Editing an antibody against a D-alanyl carrier protein

The target, a D-alanyl carrier protein from Verrucomicrobiota: MSTSFSEKVLQLVASVAETDEVRTNLDLPLYDNQLFDSIRTVELMIRIEEEFGLKISPAEFERENWLTPRKIIADLERRLQVKV

The starting binder, an antibody Fv: VH: DVQLQESGPSLVKPSQTLSLTCSVTGDSVSLDIWSWIRKFPGNRLEYMGYVDFYGNTRYNPSLKSRISITRDTSKNQYYLDLNSVTTEDTATYYCANPLYGYWGQGTLVTVSA VL: DIVLTQSPATLSVTPGNSVSLSCRASQSIGSNLHWYQQKSHESPRLLIKFASIRVSGIPSRFSGSGSGTDFTLSINSVETEDFGMYFCQQLYTTNFTFGGGTKLEIK

Here is the predicted structure of the unmutated complex.
Amino acid sequence: MSTSFSEKVLQLVASVAETDEVRTNLDLPLYDNQLFDSIRTVELMIRIEEEFGLKISPAEFERENWLTPRKIIADLERRLQVKV
Amino acid sequence: DVQLQESGPSLVKPSQTLSLTCSVTGDSVSLDIWSWIRKFPGNRLEYMGYVDFYGNTRYNPSLKSRISITRDTSKNQYYLDLNSVTTEDTATYYCANPLYGYWGQGTLVTVSA
Amino acid sequence: DIVLTQSPATLSVTPGNSVSLSCRASQSIGSNLHWYQQKSHESPRLLIKFASIRVSGIPSRFSGSGSGTDFTLSINSVETEDFGMYFCQQLYTTNFTFGGGTKLEIK
Repeated sequence: MSTSFSEKVLQLVASVAETDEVRTNLDLPLYDNQLFDSIRTVELMIRIEEEFGLKISPAEFERENWLTPRKIIADLERRLQVKV
Repeated sequence: DVQLQESGPSLVKPSQTLSLTCSVTGDSVSLDIWSWIRKFPGNRLEYMGYVDFYGNTRYNPSLKSRISITRDTSKNQYYLDLNSVTTEDTATYYCANPLYGYWGQGTLVTVSA
Repeated sequence: DIVLTQSPATLSVTPGNSVSLSCRASQSIGSNLHWYQQKSHESPRLLIKFASIRVSGIPSRFSGSGSGTDFTLSINSVETEDFGMYFCQQLYTTNFTFGGGTKLEIK
């Protein structure tokens, strides 16, 4: 079985948030639950670049697009033009 | 392509405030995380604090009553103020991006009467 | 807060030999550890980010491994330009503490 784009993204999000809850609750509020902060946000940017070769420039980042695992997946799909 | 450059005095008298500026090019001060670090004689590095892209600050607890980090996003600069310095604050001061690991050249500040 | 203990404090090596430098955290930090090299009168240079990711432009003889509390920087076939100080830094808590350093010197 191949690992889907969504599964790869969720692996990164789970690693940064240090919880697997992100895999079962795609609407988990990451910042409101203190799973993400500014440090974890930049960590995820760095890991995304390593995994996908995608640089997220400071001018392109909008926090509202990363509030939940579902939103992160959607934002990365747009940036990589990946179709589900 | 990110460059950081410290500027400020090299000599400060005890009880005064040490004030340093970091000028940043190749990245936006408003969109990343920026820190101050100092190196004491004897090769000990001490993390001092950061300001994040929301403008929130977090400081080393040992400095919390004396340190202030601020920024001016229009100049793409951020600042260190360290109040009530003593000779134990003599060190080389660096501005740095902590997660990407970009550092300035460092500036030696001597605290002496 | 989190204490990083580096060992040995000084490591003497003949160029061409391989070495390993240790950094131990007082609690689990996952992979949130950077390795730096600092030569006299220079700024620190980031070698390894997040325990194991070599920074672009860093020679392949440098590698990092470990997670949790025990971390290793490996230098295969040490070259003369590699001598200097090596520091680890944790980025798990908001107080990004450094280790005390390992001095790598010529034997």

The site is mostly helical. The target's Ile39, Val42 and Ile46 form a hydrophobic strip, with Ser38 and Thr41 at one end and the charged Arg40, Glu43, Arg47 and Glu50 alongside. VH covers the Ser38 end and much of the strip, while VL faces the charged side.

All structures and outcomes here are computed, and none has been measured. Binder residues are marked VH or VL and numbered sequentially along each chain; unmarked residues belong to the target. Each trial edits the incumbent, the best design so far, and is judged against it.

Q: VH Phe53 rests on Ser38 and Thr41, VH Leu99 on Ile39 and Val42, and VL Tyr92 grazes Glu18 and Arg40. Following VH Phe53 to Trp, VH Leu99 to Asn and VL Tyr92 to Gly, how does predicted binding compare?

A: It is worse, so the starting design stays. The tryptophan additionally reaches Val42, Pro58 and Phe61, but the asparagine lets go of Ile39 and the glycine makes no steady contact. Losing hydrophobic cover on the strip may outweigh the larger ring.

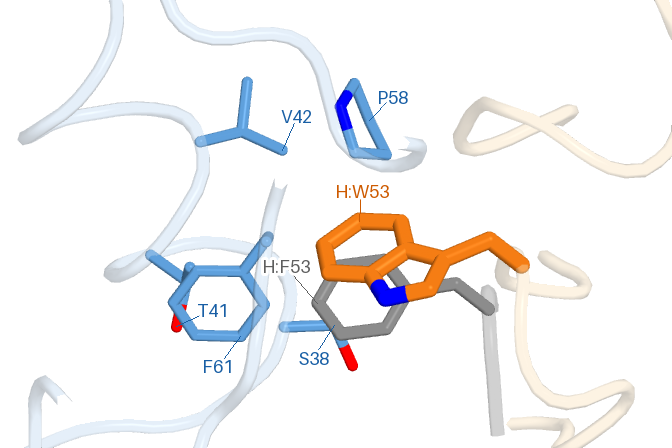
VH Phe53 to Trp near Ser38, Thr41, Val42, Pro58 and Phe61, with the old side chain gray, the new one orange and target residues blue. Each close-up shows one of several predicted models, with close polar atoms joined by dashes; the text counts only contacts that most of the models share.

Q: VL Asn32, in CDR-L1, hydrogen-bonds to Arg40. Is the VL Asn32 to Lys variant a stronger binder than the incumbent, or a weaker one?

A: A stronger one in the prediction, and it becomes the incumbent. The lysine forms a salt bridge with Glu43, lies against Glu18 and hydrogen-bonds to the Val16 backbone, while VL Ser31 gains a hydrogen bond to Arg47. These partners apparently more than offset the like charge of nearby Arg40.

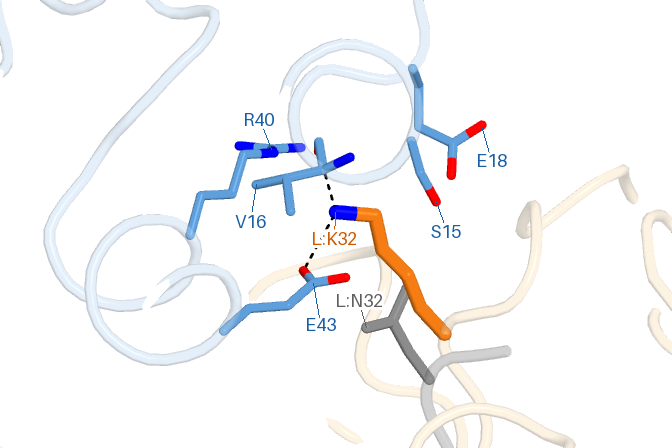
VL Asn32 to Lys among Ser15, Val16, Glu18, Arg40 and Glu43.

Q: VH Tyr100 covers Val42 and Ile46, VL Lys32 pairs with Glu43, and VL Thr93 has no steady contact. Would VH Tyr100 to Arg, VL Lys32 to Asn and VL Thr93 to Ser strengthen the grip?

A: No, the modelled grip weakens. The arginine keeps only Ile46, and the serine stays uninvolved. The asparagine hydrogen-bonds to Glu18 and Arg40 but gives up the salt bridge. Since this reverses the previous gain, it probably explains some of the loss.

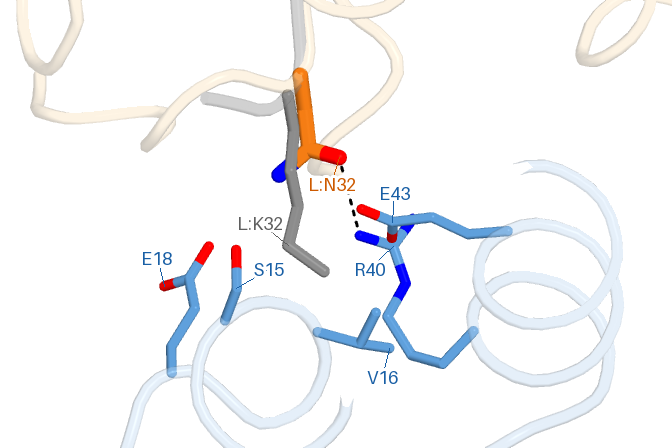
VL Lys32 to Asn among Ser15, Val16, Glu18, Arg40 and Glu43.

Q: VH Leu31 touches Ala59, VH Tyr50 touches Ile39, and VL Tyr92 now leans on Glu18. Is binding preserved with VH Leu31 to Met, VH Tyr50 to Trp and VL Tyr92 to Pro?

A: No, predicted binding is reduced. The methionine adds Pro58 and the tryptophan keeps Ile39, but the proline leaves Glu18 and only brushes Ile39. Proline may also constrain CDR-L3, though the blame cannot be assigned to one edit.

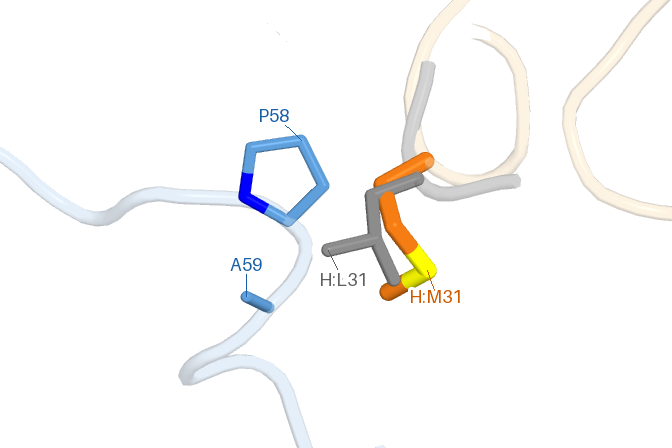
VH Leu31 to Met beside Pro58 and Ala59.

Q: VL Lys32 engages Glu43, Glu18 and the Val16 backbone. Following VL Lys32 to Met, how does the binder compare with the incumbent?

A: It is predicted to bind worse. Methionine still lies against Glu43 but makes neither the salt bridge nor the hydrogen bond. Because the two side chains have similar reach, the charged tip looks like the important part.

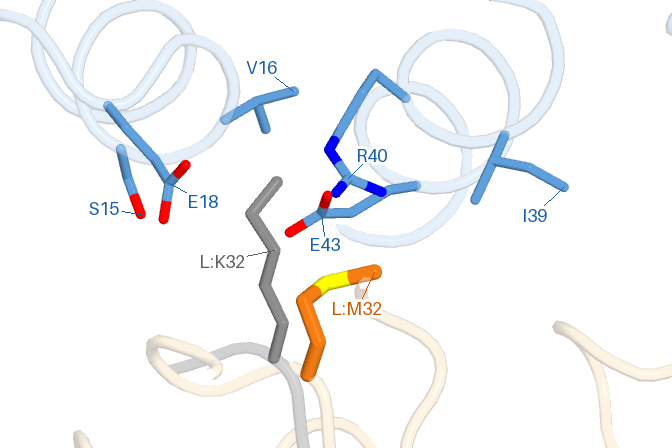
VL Lys32 to Met among Ser15, Val16, Glu18, Ile39, Arg40 and Glu43.

Q: VH Phe53 sits on Ser38 and Thr41, VL Gly30 makes no steady contact, and VL Phe96 presses on Ile39. Do VH Phe53 to Tyr, VL Gly30 to His and VL Phe96 to Ile make a stronger binder or a weaker one?

A: A weaker one, as modelled. The tyrosine adds Val42 and Pro58 and the histidine meets Glu18, but the isoleucine hardly reaches Ile39. VL Ser31 also loses its bond to Arg47. Either loss could matter.

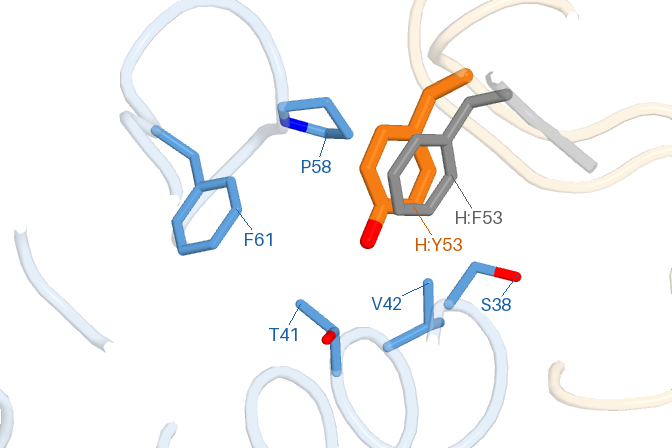
VH Phe53 to Tyr near Ser38, Thr41, Val42, Pro58 and Phe61.

Q: VL Ile29 skims Glu18, the framework residue VL Lys49 touches Ile46 and forms a salt bridge with Glu50, and VL Phe96 meets Ile39. Would VL Ile29 to Phe, VL Lys49 to Gln and VL Phe96 to Glu tighten binding?

A: No, it is predicted to loosen. The new phenylalanine finds no steady partner, the glutamine drops the salt bridge, and the glutamate scarcely touches Ile39. Removing a charge pair and placing an acid beside a hydrophobic residue are both plausible costs.

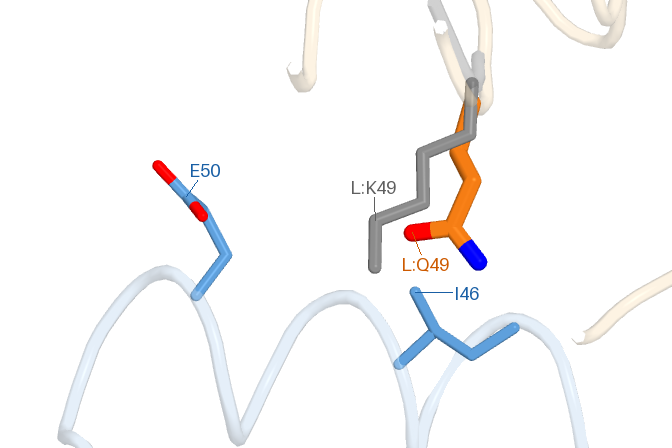
VL Lys49 to Gln beside Ile46 and Glu50.

Q: VH Tyr54 only brushes Ser38, Phe61 and Arg63. Is binding preserved in the VH Tyr54 to Leu variant?

A: Yes, predicted binding is essentially preserved, and the incumbent stays. The leucine has no steady contact, which suggests that the tyrosine's glancing touches contribute little.

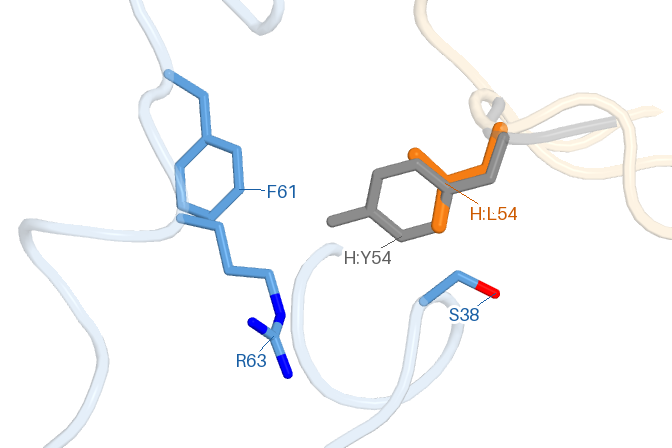
VH Tyr54 to Leu near Ser38, Phe61 and Arg63.

Q: VH Ile33 spans Ser38, Ile39 and Val42, VH Phe53 covers Ser38 and Thr41, and VL Gly30 stands clear. Following VH Ile33 to Gln, VH Phe53 to Tyr and VL Gly30 to Met, how does the binder compare?

A: It is predicted to bind far worse. The methionine reaches Glu18, but the glutamine only grazes Ser38 and the tyrosine keeps Ser38 alone. VH Asp52 loses Ser38, and VL Ser31 its bond to Arg47. A polar replacement for VH Ile33 may unsettle this end of the interface, though it is not tested alone.

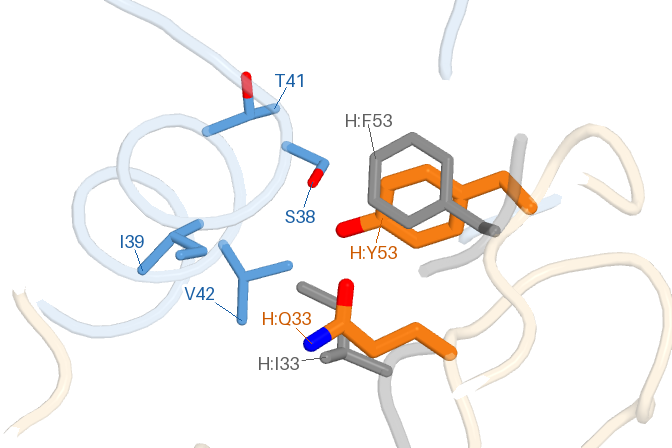
VH Phe53 to Tyr and VH Ile33 to Gln around Ser38, Ile39, Thr41 and Val42.

Q: VH Leu99, in CDR-H3, nestles against Ile39 and Val42. Which better describes the VH Leu99 to Tyr variant, stronger or weaker?

A: Much weaker, by prediction. The tyrosine keeps both partners and adds Glu43 and Ile46, so the contacts alone do not explain the drop. The ring may be too bulky for a spot that leucine fits well.

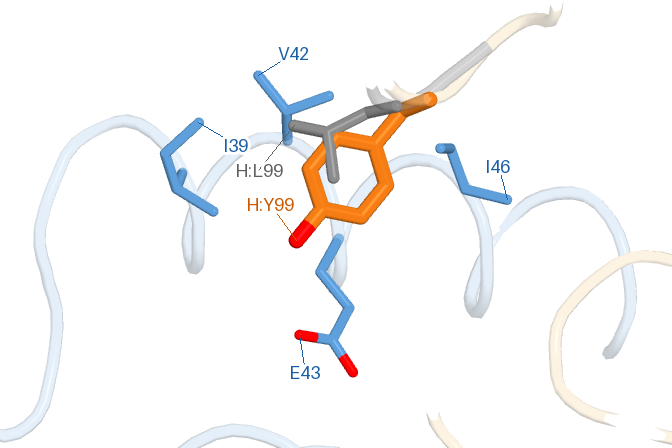
VH Leu99 to Tyr against Ile39, Val42, Glu43 and Ile46.

Q: VL Gly30 has no steady hold on the target. Would VL Gly30 to Gln strengthen the grip?

A: No, the computed grip weakens. The glutamine hydrogen-bonds to Glu18, but VL Ser31 loses its bond to Arg47, VL Lys32 its bond to the Val16 backbone, and VL Tyr92 its contact with Glu18. Histidine and methionine here also came with loss of the Arg47 bond, so glycine may allow a loop shape that its neighbours need.

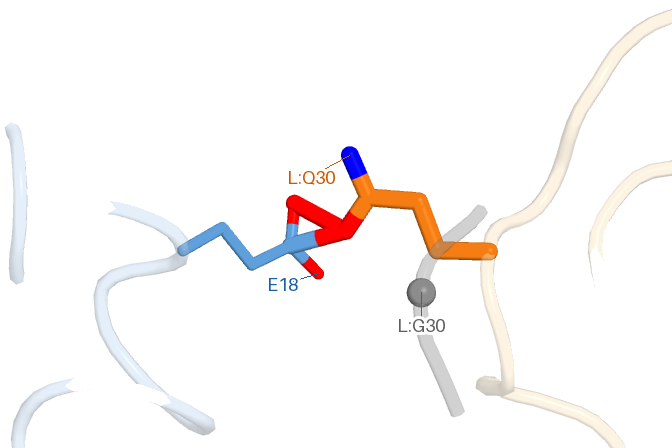
VL Gly30 to Gln beside Glu18.

Q: VH Asp52 fits against Ser38 and hydrogen-bonds to it. Is binding preserved in the VH Asp52 to Ser variant?

A: No, predicted binding falls sharply. Serine keeps a hydrogen bond to Ser38 but no longer fits closely against it, and contacts gained by VH Phe53 and VL Lys32 do not compensate. The size or charge of the carboxylate probably matters, beyond simply offering a hydrogen bond.

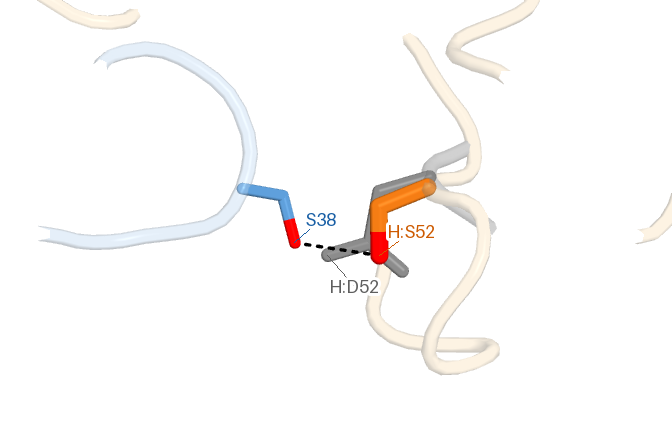
VH Asp52 to Ser beside Ser38.

Q: VH Asp52 holds Ser38, VH Tyr54 skims Ser38, Phe61 and Arg63, and VH Leu99 covers Ile39 and Val42. Following VH Asp52 to Tyr, VH Tyr54 to Asp and VH Leu99 to Tyr, how does the binder compare?

A: Predicted binding is far worse. The complex cannot be placed with confidence, so there are no new contacts to interpret. The result agrees with the earlier costs of replacing VH Asp52 and VH Leu99 individually.

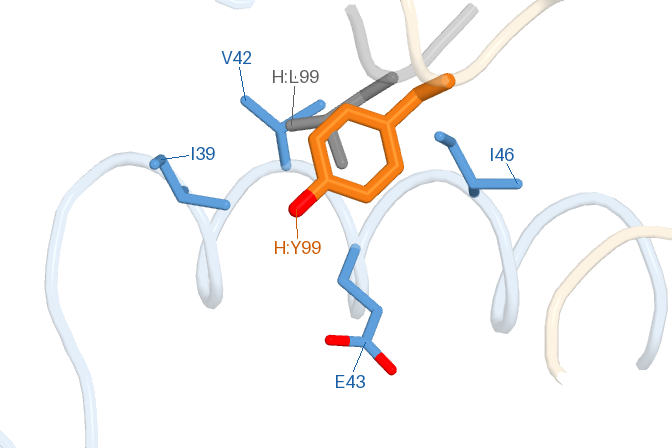
VH Leu99 to Tyr, drawn with Ile39, Val42, Glu43 and Ile46.

Q: VH Phe53 lies over Ser38 and Thr41. Does VH Phe53 to Tyr, on its own, give a stronger binder or a weaker one?

A: A stronger one in the prediction, and it is carried forward. The ring keeps Ser38 and trades Thr41 for Val42. Meanwhile VL Lys32 gains a hydrogen bond to the Ser15 backbone, and the VL Leu91 backbone bonds to Arg40, suggesting that the whole binder seats better. The earlier losses involving this edit likely came from its companions.

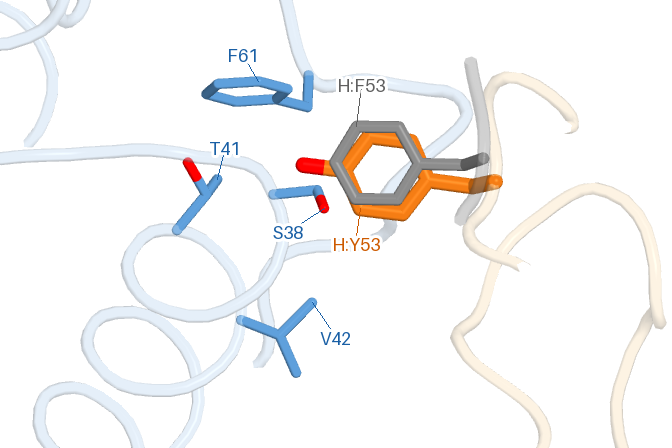
VH Phe53 to Tyr near Ser38, Thr41, Val42 and Phe61.

Q: VH Leu99 still rests on Ile39 and Val42. Would VH Leu99 to Asn alone strengthen the grip?

A: No, the modelled grip weakens. Asparagine touches Val42 and Ile46 but releases Ile39, and the newly gained VL bonds to Ser15 and Arg40 disappear. Taken with the tyrosine result, the position seems to need both hydrophobicity and moderate size.

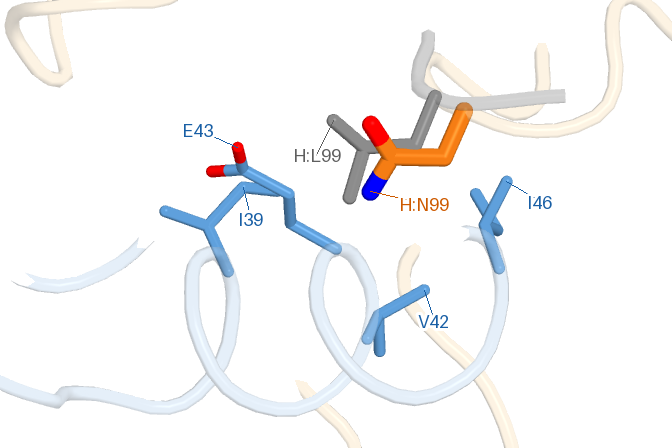
VH Leu99 to Asn against Ile39, Val42, Glu43 and Ile46.

Q: VH Tyr53 covers Ser38 and Val42, VL Ile53 touches Glu50, and VL Tyr92 just brushes Glu18 and Arg40. Is binding preserved with VH Tyr53 to Trp, VL Ile53 to Tyr and VL Tyr92 to Arg?

A: It is preserved and improved in the prediction, and all three edits enter the incumbent. The tryptophan adds Thr41. The new tyrosine stretches along Arg47, Glu50 and Glu51, hydrogen-bonding to Glu51, and the arginine forms a salt bridge with Glu18. Each suits its surroundings, but their shares cannot be separated.

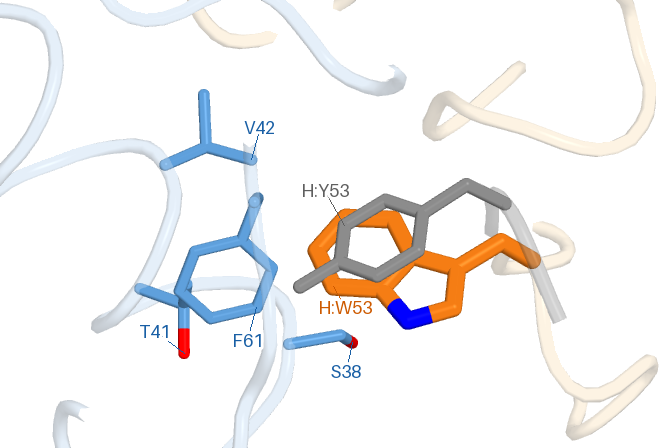
VH Tyr53 to Trp near Ser38, Thr41, Val42 and Phe61.

Q: VL Ser31 hydrogen-bonds to Arg47, VL Arg92 pairs with Glu18, and VL Phe96 meets Ile39. Following VL Ser31 to Ile, VL Arg92 to Lys and VL Phe96 to Trp, how does the binder compare?

A: It is predicted to bind far worse. The lysine keeps the salt bridge and the tryptophan keeps Ile39, while the isoleucine touches Arg47 without a hydrogen bond. VL Lys32 also slips from Ser15 and Arg40. Crowding may contribute, but the contacts only partly explain so large a fall.

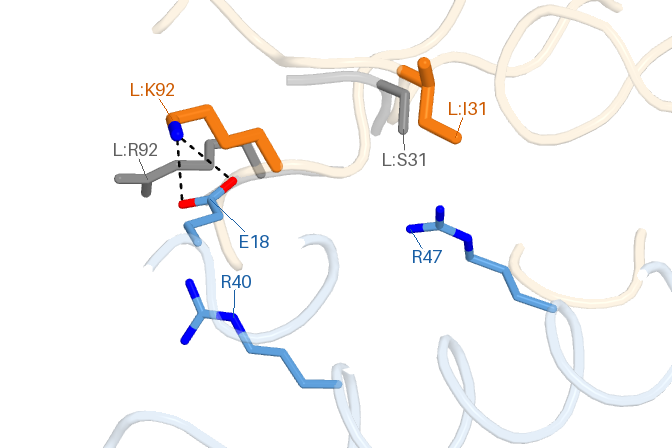
VL Arg92 to Lys and VL Ser31 to Ile near Glu18, Arg40 and Arg47.

Q: VH Trp53 covers Ser38, Thr41 and Val42, VH Leu99 holds Ile39 and Val42, and the VL Leu91 backbone bonds to Arg40. Do VH Trp53 to Asn, VH Leu99 to Lys and VL Leu91 to Tyr make a stronger binder or a weaker one?

A: A much weaker one, as computed. The tyrosine reaches Ile39 and hydrogen-bonds to Glu43, but the asparagine has no steady contact and the lysine exchanges Ile39 for Ile46. VH Tyr100 also lifts off Val42 and Ile46. Losing so much hydrophobic cover is the likely cause.

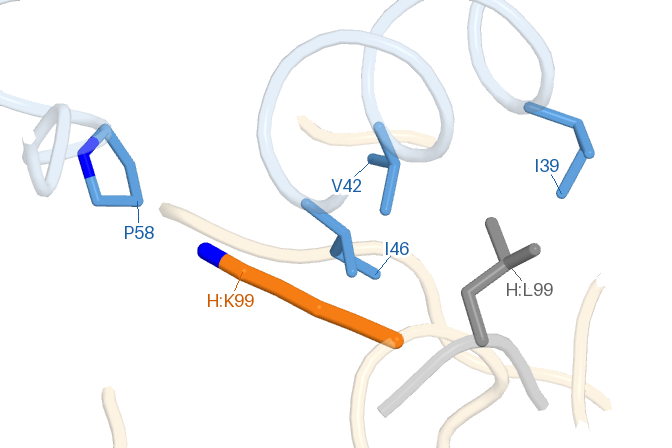
VH Leu99 to Lys near Ile39, Val42, Ile46 and Pro58.

The best design overall carries VH Phe53 to Trp, reached by way of tyrosine, with VL Asn32 to Lys, VL Ile53 to Tyr and VL Tyr92 to Arg. It is predicted to bind far better than the start, with a confidently modelled interface.

Its sequence: VH: DVQLQESGPSLVKPSQTLSLTCSVTGDSVSLDIWSWIRKFPGNRLEYMGYVDWYGNTRYNPSLKSRISITRDTSKNQYYLDLNSVTTEDTATYYCANPLYGYWGQGTLVTVSA VL: DIVLTQSPATLSVTPGNSVSLSCRASQSIGSKLHWYQQKSHESPRLLIKFASYRVSGIPSRFSGSGSGTDFTLSINSVETEDFGMYFCQQLRTTNFTFGGGTKLEIK

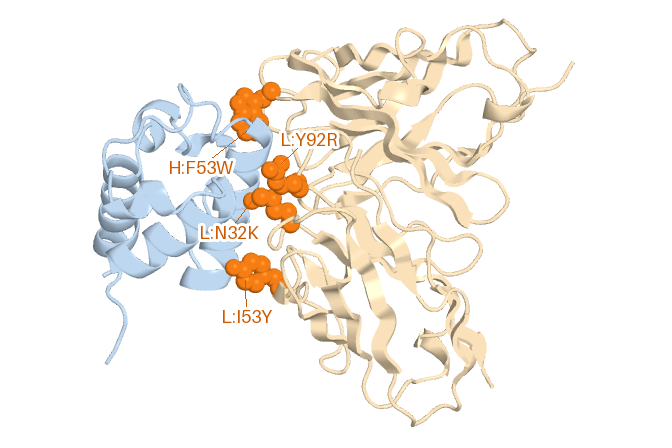
The final complex, with the target pale blue, the binder pale orange and side chains that differ from the start as orange spheres.

The predictions favor well-fitted hydrophobic cover over the target's Ile39, Val42 and Ile46, supplied by VH Ile33, VH Tyr50, VH Leu99, VH Tyr100 and VL Phe96. At the Ser38 end they favor aspartate at VH 52 and a large aromatic at VH 53, while VH 54 tolerates leucine. Along the charged side they favor lysine at VL 32, facing Glu43 and Glu18. The best design also offers VL Arg92 to Glu18, VL Lys49 to Glu50, VL Tyr53 to Glu51 and VL Ser31 to Arg47, though none of these is tested alone.

The same predictions argue against polar or bulky replacements for VH Leu99, shrinking VH Asp52, removing the charge of VL Lys32, and adding a side chain at VL Gly30. On this target, a new contact seems to help only when the rest of the interface stays seated.